Client: The target is a MoxR-like ATPase from Gammaproteobacteria.

Target sequence: MLTQQQVFSARQEVLNVHMAEAIENYLVRLVMATRHPANYDAKLAQWLTMGVSPRATIALDRCTRARAWLQGRDFVTPDDVQVMAFSVLRHRLLLSYQAQAEGVHPNQIISHLLSLVGSA

Starting binder sequence: MSRLKKVIETIRKLFKKDPEAAPEFIEKFVAVLEGVDKASDKELKKKMKEVLKAYKKYKKKKKKKKKKKKKQ

The predicted pose of the binder on its target:
């Protein structure tokens, strides 16, 4: 009751953190790049068997807002997105057999993805 | 101030001092927030303590490096 209400209040505050439309579009573009990597880069396409689901966009949205909130901000920045992308996307990408054989780490793939997809 | 509110405030204060801190505890924190409707007070306290524990574990690793400098 009292404890649940405090967590609920924290959730509401996190959800109220402002996210500009440009940042929302950035989240979507990152997720879609993992789903259609050949449109961005042959190397990215070579490394990924399967990109993340659209639910990863929701996870990024929530995590970036939470990062801002924990830092005492009431708005999200592109830095929040870039930092959270490593955590949120890392376990949701399906790496190709070739990427695994080459010893490519998911963080390397995410770094490459972030270099290809510009914040706008 | 309840114990859970203190835990949340402690996490916020610690993260402000180290904004590059492990993003993985942020995912755990969000998971607790997202599950609030389905969890008992006891479960929420346990889960939030686990988030704080994860952050403290990360902080312990960093503190090992810092201890070396403090002796100078």
């Amino acid at each position: 009751m009292l404890t649940q209400q405090q967590v609920f209040s924290a959730r509401q505050e996190v959800l109220n953190v402002h996210m500009a439309e440009a940042i929302e579009n950035y989240l979507v573009r990152l997720v879609m790049a993992t789903r259609h990597p050949a449109n961005y880069d042959a190397k990215l396409a070579q490394w990924l068997t399967m990109g993340v689901s659209p639910r990863a966009t929701i996870a990024l949205d929530r995590c970036t807002r939470a990062r801002a909130w924990l830092q005492g901000r009431d708005f999200v920045t592109p830095d929040d997105v870039q930092v959270m992308a490593f955590s949120v996307l890392r376990h949701r990408l399906l790496l190709s057999y070739q990427a695994q054989a080459e010893g490519v780490h998911p963080n390397q793939i995410i770094s490459h993805l972030l270099s290809l997809v510009g914040s706008a | 101030m309840s114990r859970l509110k203190k835990v949340i405030e402690t996490i916020r204060k610690l993260f402000k001092k180290d904004p590059e801190a492990a993003p993985e505890f942020i995912e755990k924190f969000v998971a607790v927030l997202e599950g609030v409707d389905k969890a008992s007070d006891k479960e929420l306290k346990k889960k939030m303590k686990e988030v704080l524990k994860a952050y403290k574990k990360y902080k312990k690793k960093k503190k090992k490096k810092k201890k070396k400098k403090k002796k100078q």

Consultant: All the structures and binding effects we discuss are computed predictions, not measurements.

Client: Does the F15G/E27P mutant retain less predicted affinity than the starting binder?

Consultant: No, about the same. Binder Phe15 rests on target Leu70, which glycine only grazes. In the second helix, Pro27 loses glutamate's hydrogen bond to target Ser87 and contact with Val88, but keeps Cys63 and adds Met84. A new backbone hydrogen bond from binder Pro23 to target Ser87 may compensate. The starting design remains the incumbent.

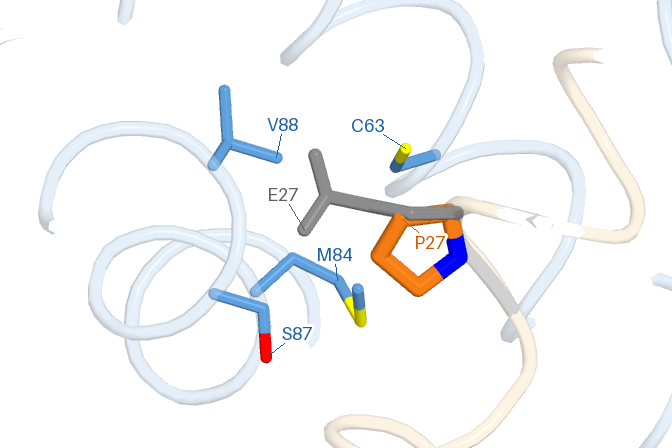
E27P beside target Cys63, Met84, Ser87 and Val88, with the old side chain gray, the new one orange and target residues blue. Here and below, any dashes link polar atoms that lie close in one sampled model; the text goes by what most predictions agree on, which may be fewer bonds.

Client: What happens to affinity when I26L and L33K are introduced?

Consultant: Predicted affinity falls sharply, and no reliable bound arrangement emerges. In the incumbent, Ile26 lies against target Arg67 and Met84, and Leu33 against Ala10, Arg11 and Val14. Lysine would bring a positive charge into a largely nonpolar patch beside an arginine, making it the likelier cause.

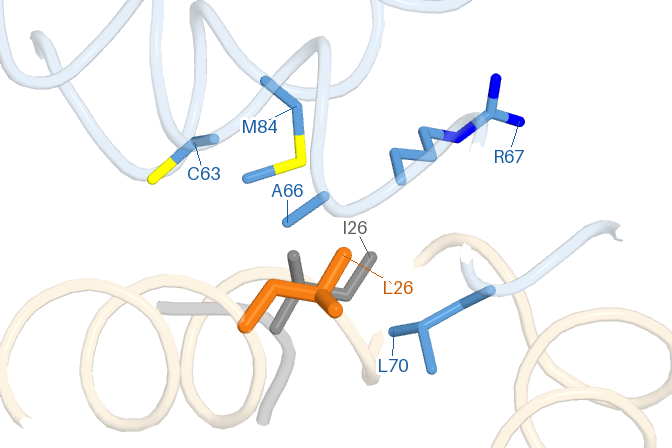
I26L with target Cys63, Ala66, Arg67, Leu70 and Met84.

Client: Would I26L with D41N outcompete the incumbent?

Consultant: No, it is predicted to lose. Leu26 keeps target Arg67 and Met84 and adds Leu70, while Asn41, like aspartate, touches target Thr3 and hydrogen-bonds to the Gln4 backbone. However, binder Glu27 loses its bond to target Ser87, perhaps through a shift in packing. Since this mutant still docks, I26L alone probably doesn't explain the previous result.

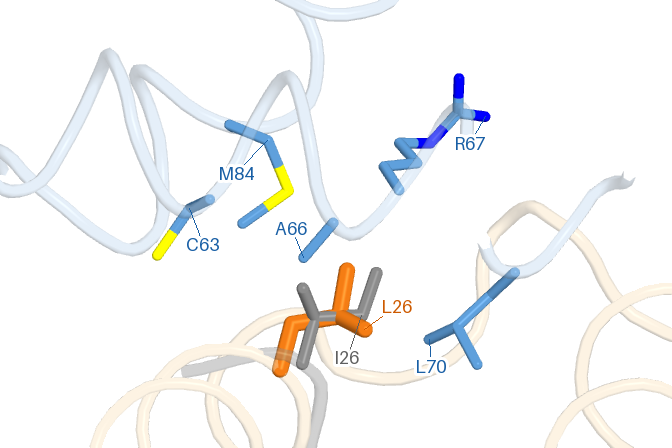
I26L amid target Cys63, Ala66, Arg67, Leu70 and Met84.

Client: Is E24D with V36P a gain or a loss for binding?

Consultant: A predicted loss, with an uncertain binding mode. Binder Glu24 forms a salt bridge with target Arg90, and Val36 nestles against target Gln4, Val7 and Phe8. Aspartate has less reach, and proline may distort the end of the second helix, where the backbone hydrogen-bonds to target Gln4.

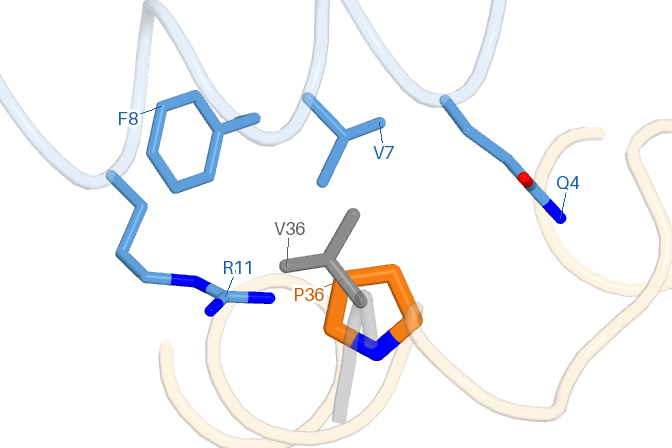
V36P with target Gln4, Val7, Phe8 and Arg11.

Client: Does K5T with D41G retain less affinity?

Consultant: No, it is predicted to hold more. In the first helix, Lys5 only brushes target Gln6, whereas threonine's hydroxyl hydrogen-bonds to it. In the third, Gly41 gives up aspartate's packing on target Thr3 and bond to Gln4, so those appear dispensable. Either substitution could drive the gain, and both enter the new incumbent.

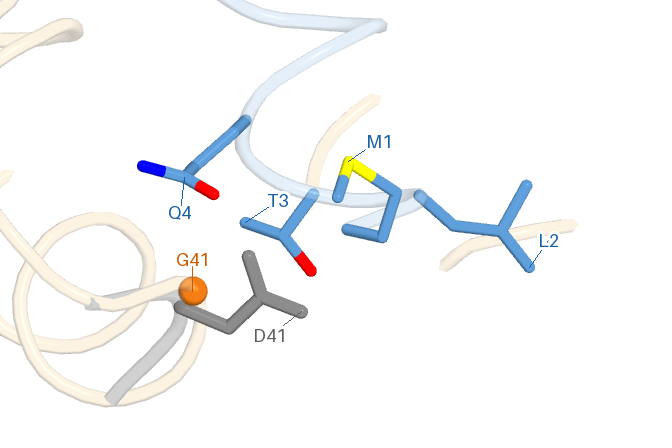
D41G near target Met1, Leu2, Thr3 and Gln4.

Client: What do K16E and E34D do to affinity?

Consultant: It falls in the prediction. Binder Asp34 preserves the salt bridge to target Arg62 but loses the packing that the longer glutamate provides. Position 16 stays peripheral, with glutamate losing lysine's faint contact with target Gln71. Matching the charge at 34 may not be enough.

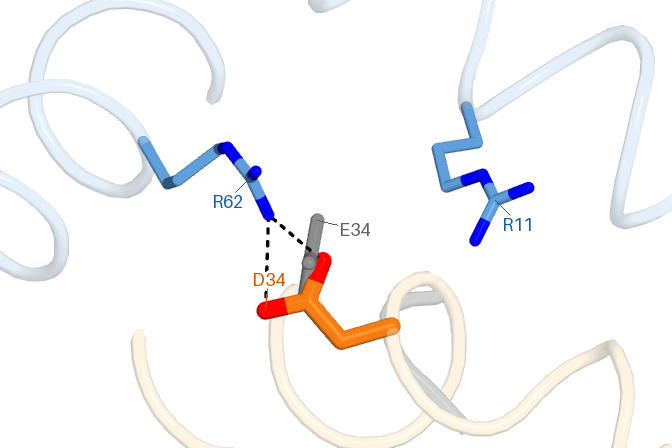
E34D with target Arg11 and Arg62.

Client: Would P19A with L44V outcompete the incumbent?

Consultant: No, it is expected to lose badly. Position 19 only skims target Arg67 and Gln71, before and after. In the third helix, Leu44 covers target Gln4 and Val7, but valine reaches only Val7. Lost coverage is a plausible cause, though removing proline could also alter the start of the second helix.

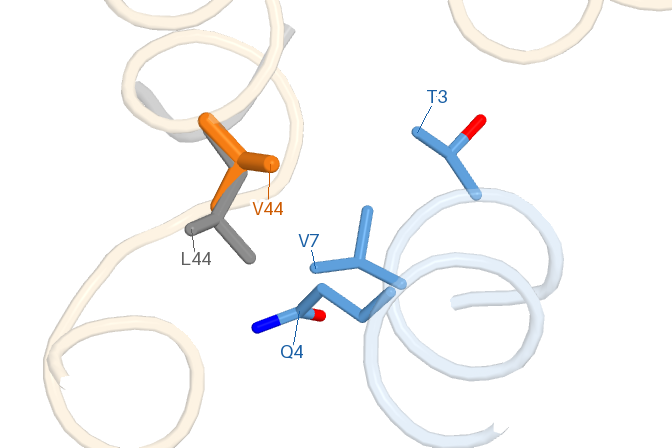
L44V with target Thr3, Gln4 and Val7.

Client: Is F29V with L44Q a gain or a loss?

Consultant: A large predicted loss. Binder Phe29 lies against target Trp69 and Leu70, while the smaller valine finds no lasting contact. Polar Gln44 hardly meets target Gln4 and Val7. Two separate patches lose hydrophobic packing, and both probably contribute.

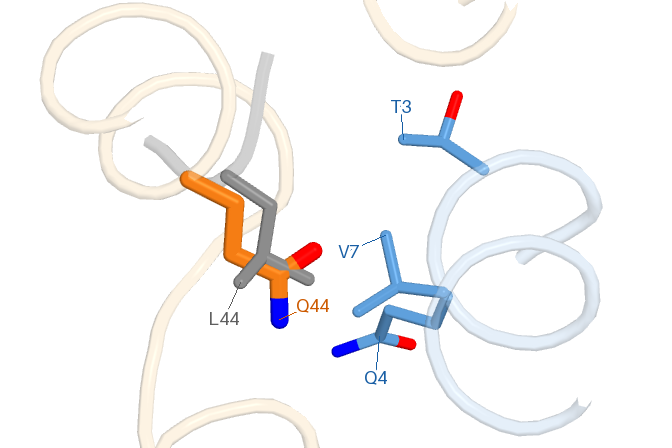
L44Q with target Thr3, Gln4 and Val7.

Client: Does E34R with L44M retain less affinity?

Consultant: Yes, much less, as modelled. Arg34 makes a backbone hydrogen bond to target Arg11 but forfeits the salt bridge and packing with Arg62, whose charge it would now repel. Met44, although hydrophobic, keeps only target Val7, suggesting that leucine's shape matters too.

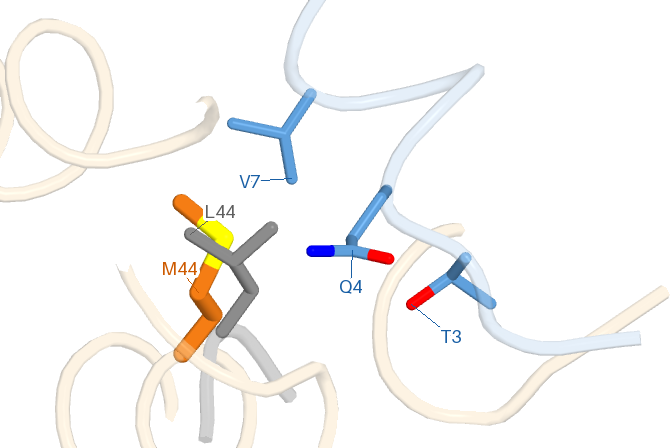
L44M with target Thr3, Gln4 and Val7.

Client: What happens with D37W and G41Y?

Consultant: Predicted affinity drops steeply, with no dependable docking. Binder Asp37, in a loop, pairs with target Arg11, a salt bridge tryptophan cannot make. Tyrosine may also crowd target Thr3 and Gln4, which Gly41 just grazes.

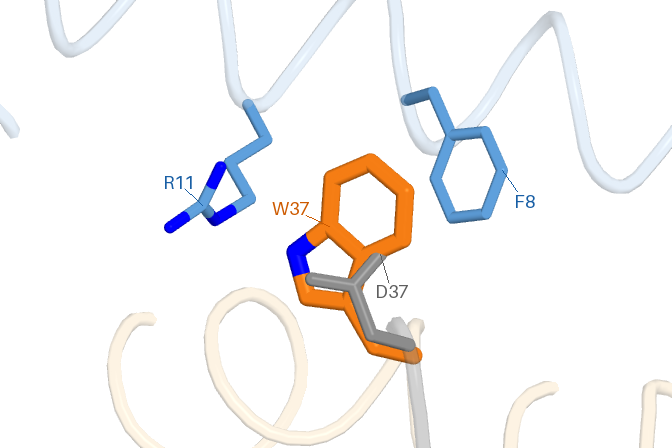
D37W with target Phe8 and Arg11.

Client: Would F15G with E27N outcompete the incumbent?

Consultant: No, the prediction has it losing. Gly15 gives up the ring's packing on target Leu70 and Gln71. Asn27 retains the hydrogen bond to target Ser87, but loses packing on Cys63, Ser87 and Val88 and a salt bridge to Arg92. The earlier F15G mutant, with proline at 27, keeps some packing there and holds level, which hints that packing matters, though the backgrounds differ.

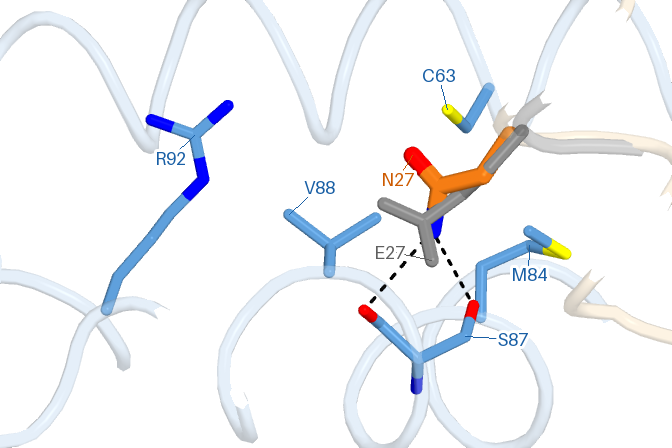
E27N with target Cys63, Met84, Ser87, Val88 and Arg92.

Client: Is F15Y with K71N a gain or a loss?

Consultant: A large predicted gain. Where binder Phe15 rests on target Leu70 and Gln71, tyrosine packs against Arg67 and Gln71 and hydrogen-bonds to both. A ring with a hydroxyl suits these polar neighbors. Binder Arg12 also shifts its hydrogen bond from the backbone of target Trp69 to that of Leu70. Binder position 71 has no persistent contact either way, so tyrosine is the likelier cause, though not tested alone. Both substitutions join the incumbent.

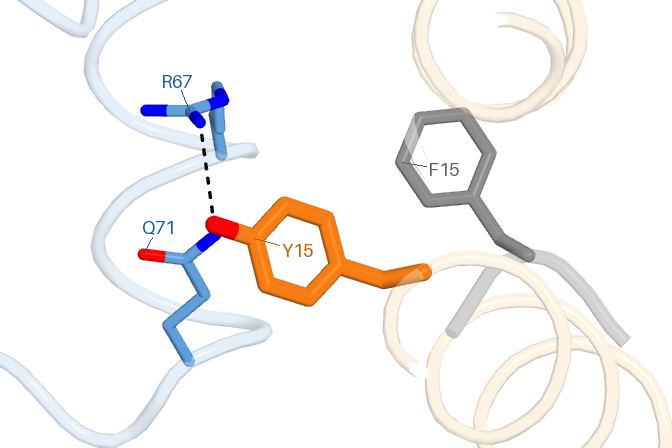
F15Y with target Arg67 and Gln71, the old binder overlaid on the new pose.

Client: Does A54G with K65A retain less affinity?

Consultant: Yes, far less is predicted. Neither third-helix position holds the target before or after, so direct contacts don't explain it. Glycine may destabilize the helix; at the interface, binder Arg12 slips back to target Trp69 and binder Phe29 loses target Ala66.

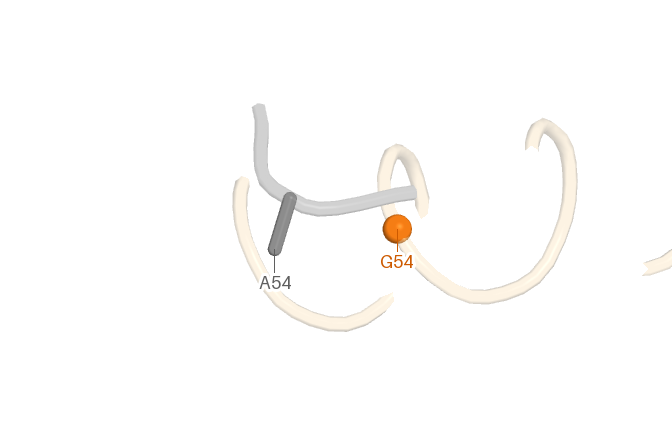
A54G, with no target residue near enough to draw.

Client: How does affinity respond to I8F and E24D?

Consultant: It falls heavily in the prediction, despite new contacts. Binder Ile8 sits against target Trp69, whereas phenylalanine meets Leu2, Val7 and Ala10 instead. Asp24 turns glutamate's faint touch on target Ser87 into a hydrogen bond and adds a salt bridge to Arg90. The bulky ring may displace the first helix, since binder Arg12 loses its bond to target Leu70.

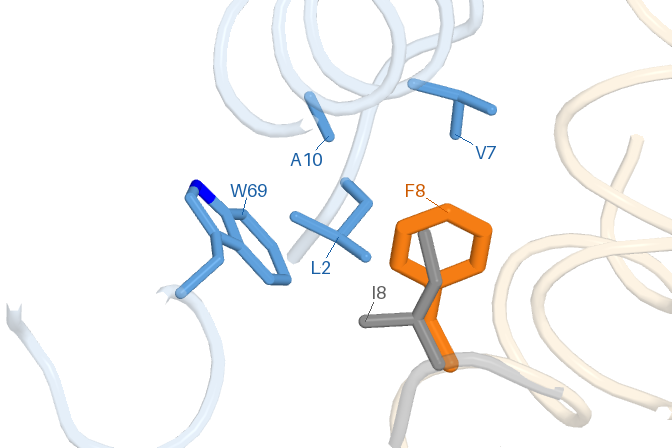
I8F with target Leu2, Val7, Ala10 and Trp69, the old binder overlaid on the new pose.

Client: Would R12G with L44A outcompete the incumbent?

Consultant: No, it is predicted to lose by a wide margin. Gly12 abandons arginine's hydrogen bond to the backbone of target Leu70 and may loosen the first helix. Ala44 keeps only Val7 of leucine's target partners, Thr3, Gln4 and Val7. Either could be costly.

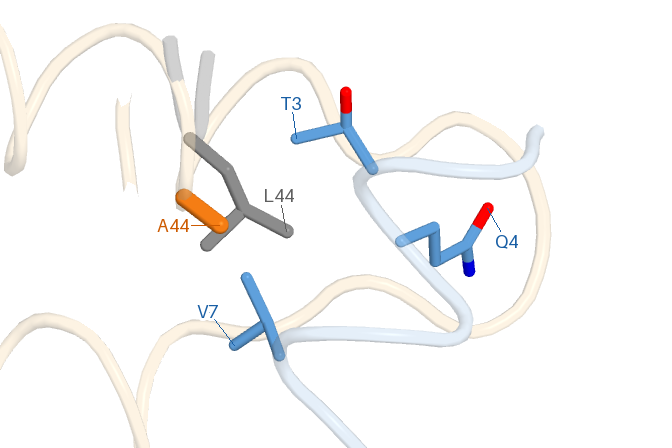
L44A with target Thr3, Gln4 and Val7.

Client: Is T5Q with E20D a gain or a loss?

Consultant: A large computed loss. Binder Thr5 has no stable contact in this incumbent, and glutamine actually adds packing on target Gln6. Position 20 has no firm partner with either acid. Binder Leu44 loses target Thr3, but the contacts don't account for so big a drop.

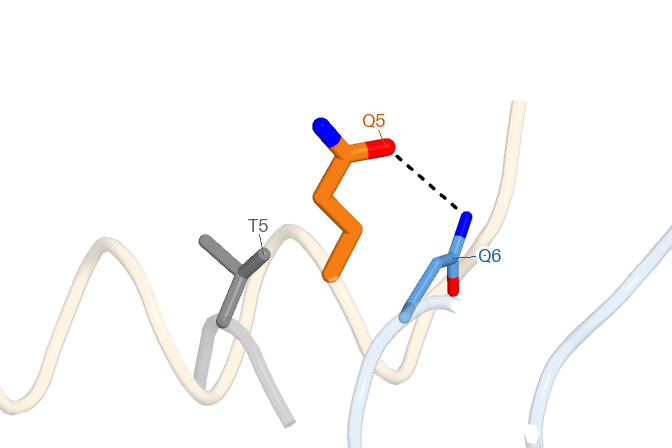
T5Q beside target Gln6.

Client: Does S40A with K45Y retain less affinity?

Consultant: Yes, it is expected to hold far less. Ala40, in the loop, loses serine's light contact with target Gln4, and Tyr45 loses lysine's packing on target Thr3. Serine can cap the start of a helix, so its removal might also unsettle the binder's third helix.

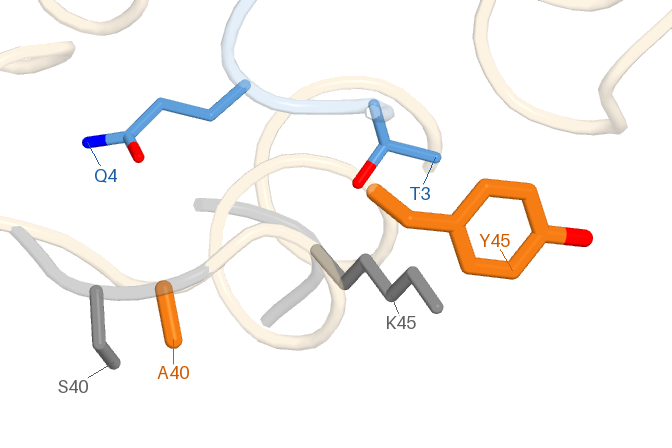
K45Y and S40A with target Thr3 and Gln4.

Client: What happens when V30M and K45L go in?

Consultant: Predicted affinity falls sharply. Binder Val30 fits against target Arg62 and Cys63; the longer methionine keeps Arg62 but trades Cys63 for Val14 and Ala66. Binder Phe29 loses target Ala66, possibly through crowding. Leu45 also drops the contact with target Thr3, so the cause may be shared.

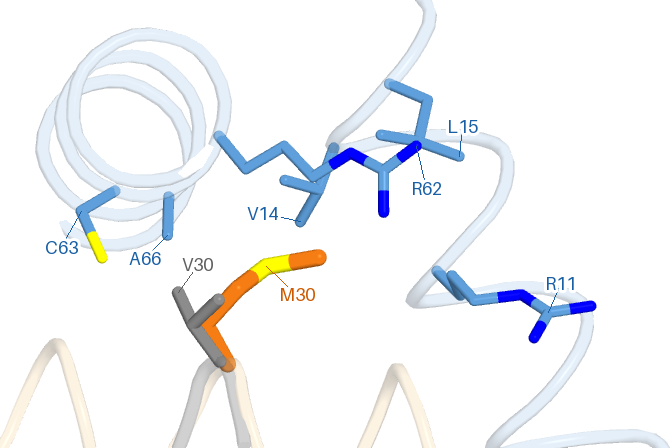
V30M among target Arg11, Val14, Leu15, Arg62, Cys63 and Ala66.

Client: Would V36M with L44T outcompete the incumbent?

Consultant: No, it is predicted to fall well behind. Met36 keeps target Gln4 and Val7 but loses valine's contacts with Phe8 and Arg11. Thr44 retains only target Val7, and the backbone bond from binder Ala39 to target Gln4 disappears. Together they seem to loosen the hold on the target's first helix.

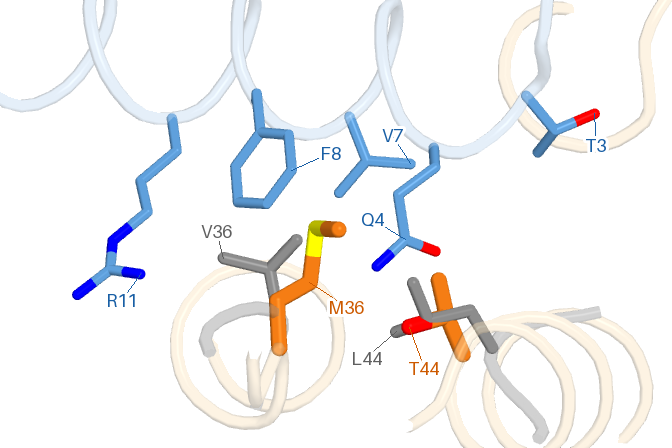
V36M and L44T with target Thr3, Gln4, Val7, Phe8 and Arg11.

Client: Which design is best overall?

Consultant: The one carrying K5T, F15Y, D41G and K71N. It is predicted to bind far better than the start, with a confidently modelled interface.

Final sequence: MSRLTKVIETIRKLYKKDPEAAPEFIEKFVAVLEGVDKASGKELKKKMKEVLKAYKKYKKKKKKKKKKKKNQ

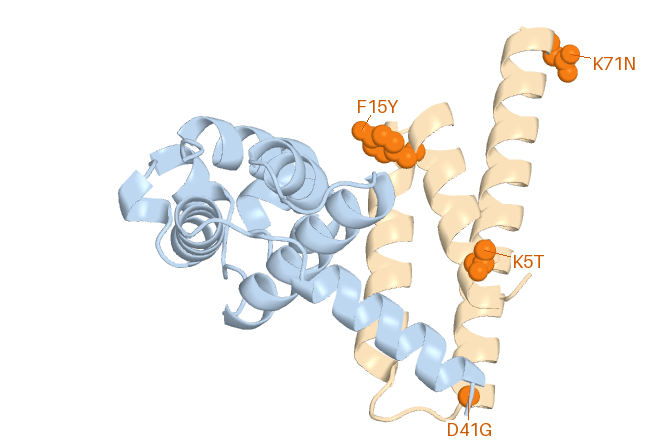
The final complex, with the target pale blue, the binder pale orange and side chains that differ from the start as orange spheres.

Client: What does this target want from a binder?

Consultant: The predictions favor closely fitted hydrophobic side chains, though paired substitutions make each position's role an inference. Binder Leu33, Val36 and Leu44 cover the target's first helix. Ile8, Ile26, Phe29 and Val30 pack along the target helix running from Arg62 to Leu70. Every mutant that replaces Leu44 fares much worse.

Around that core, the predictions favor tyrosine at 15 for target Arg67 and Gln71, and arginine at 12 for the backbone of target Leu70. Glutamate at 34 and aspartate at 37 complement target Arg62 and Arg11, while position 27 seems to need packing near target Cys63. Thr5 and Gly41 are favored as a pair.

The predictions argue against positive charges at 33 or 34, extra bulk at 8, 30, 36, 37 or 41, proline at 36, and a smaller side chain at 29. Positions away from the interface also deserve care, and additional contacts alone do not ensure stronger predicted binding.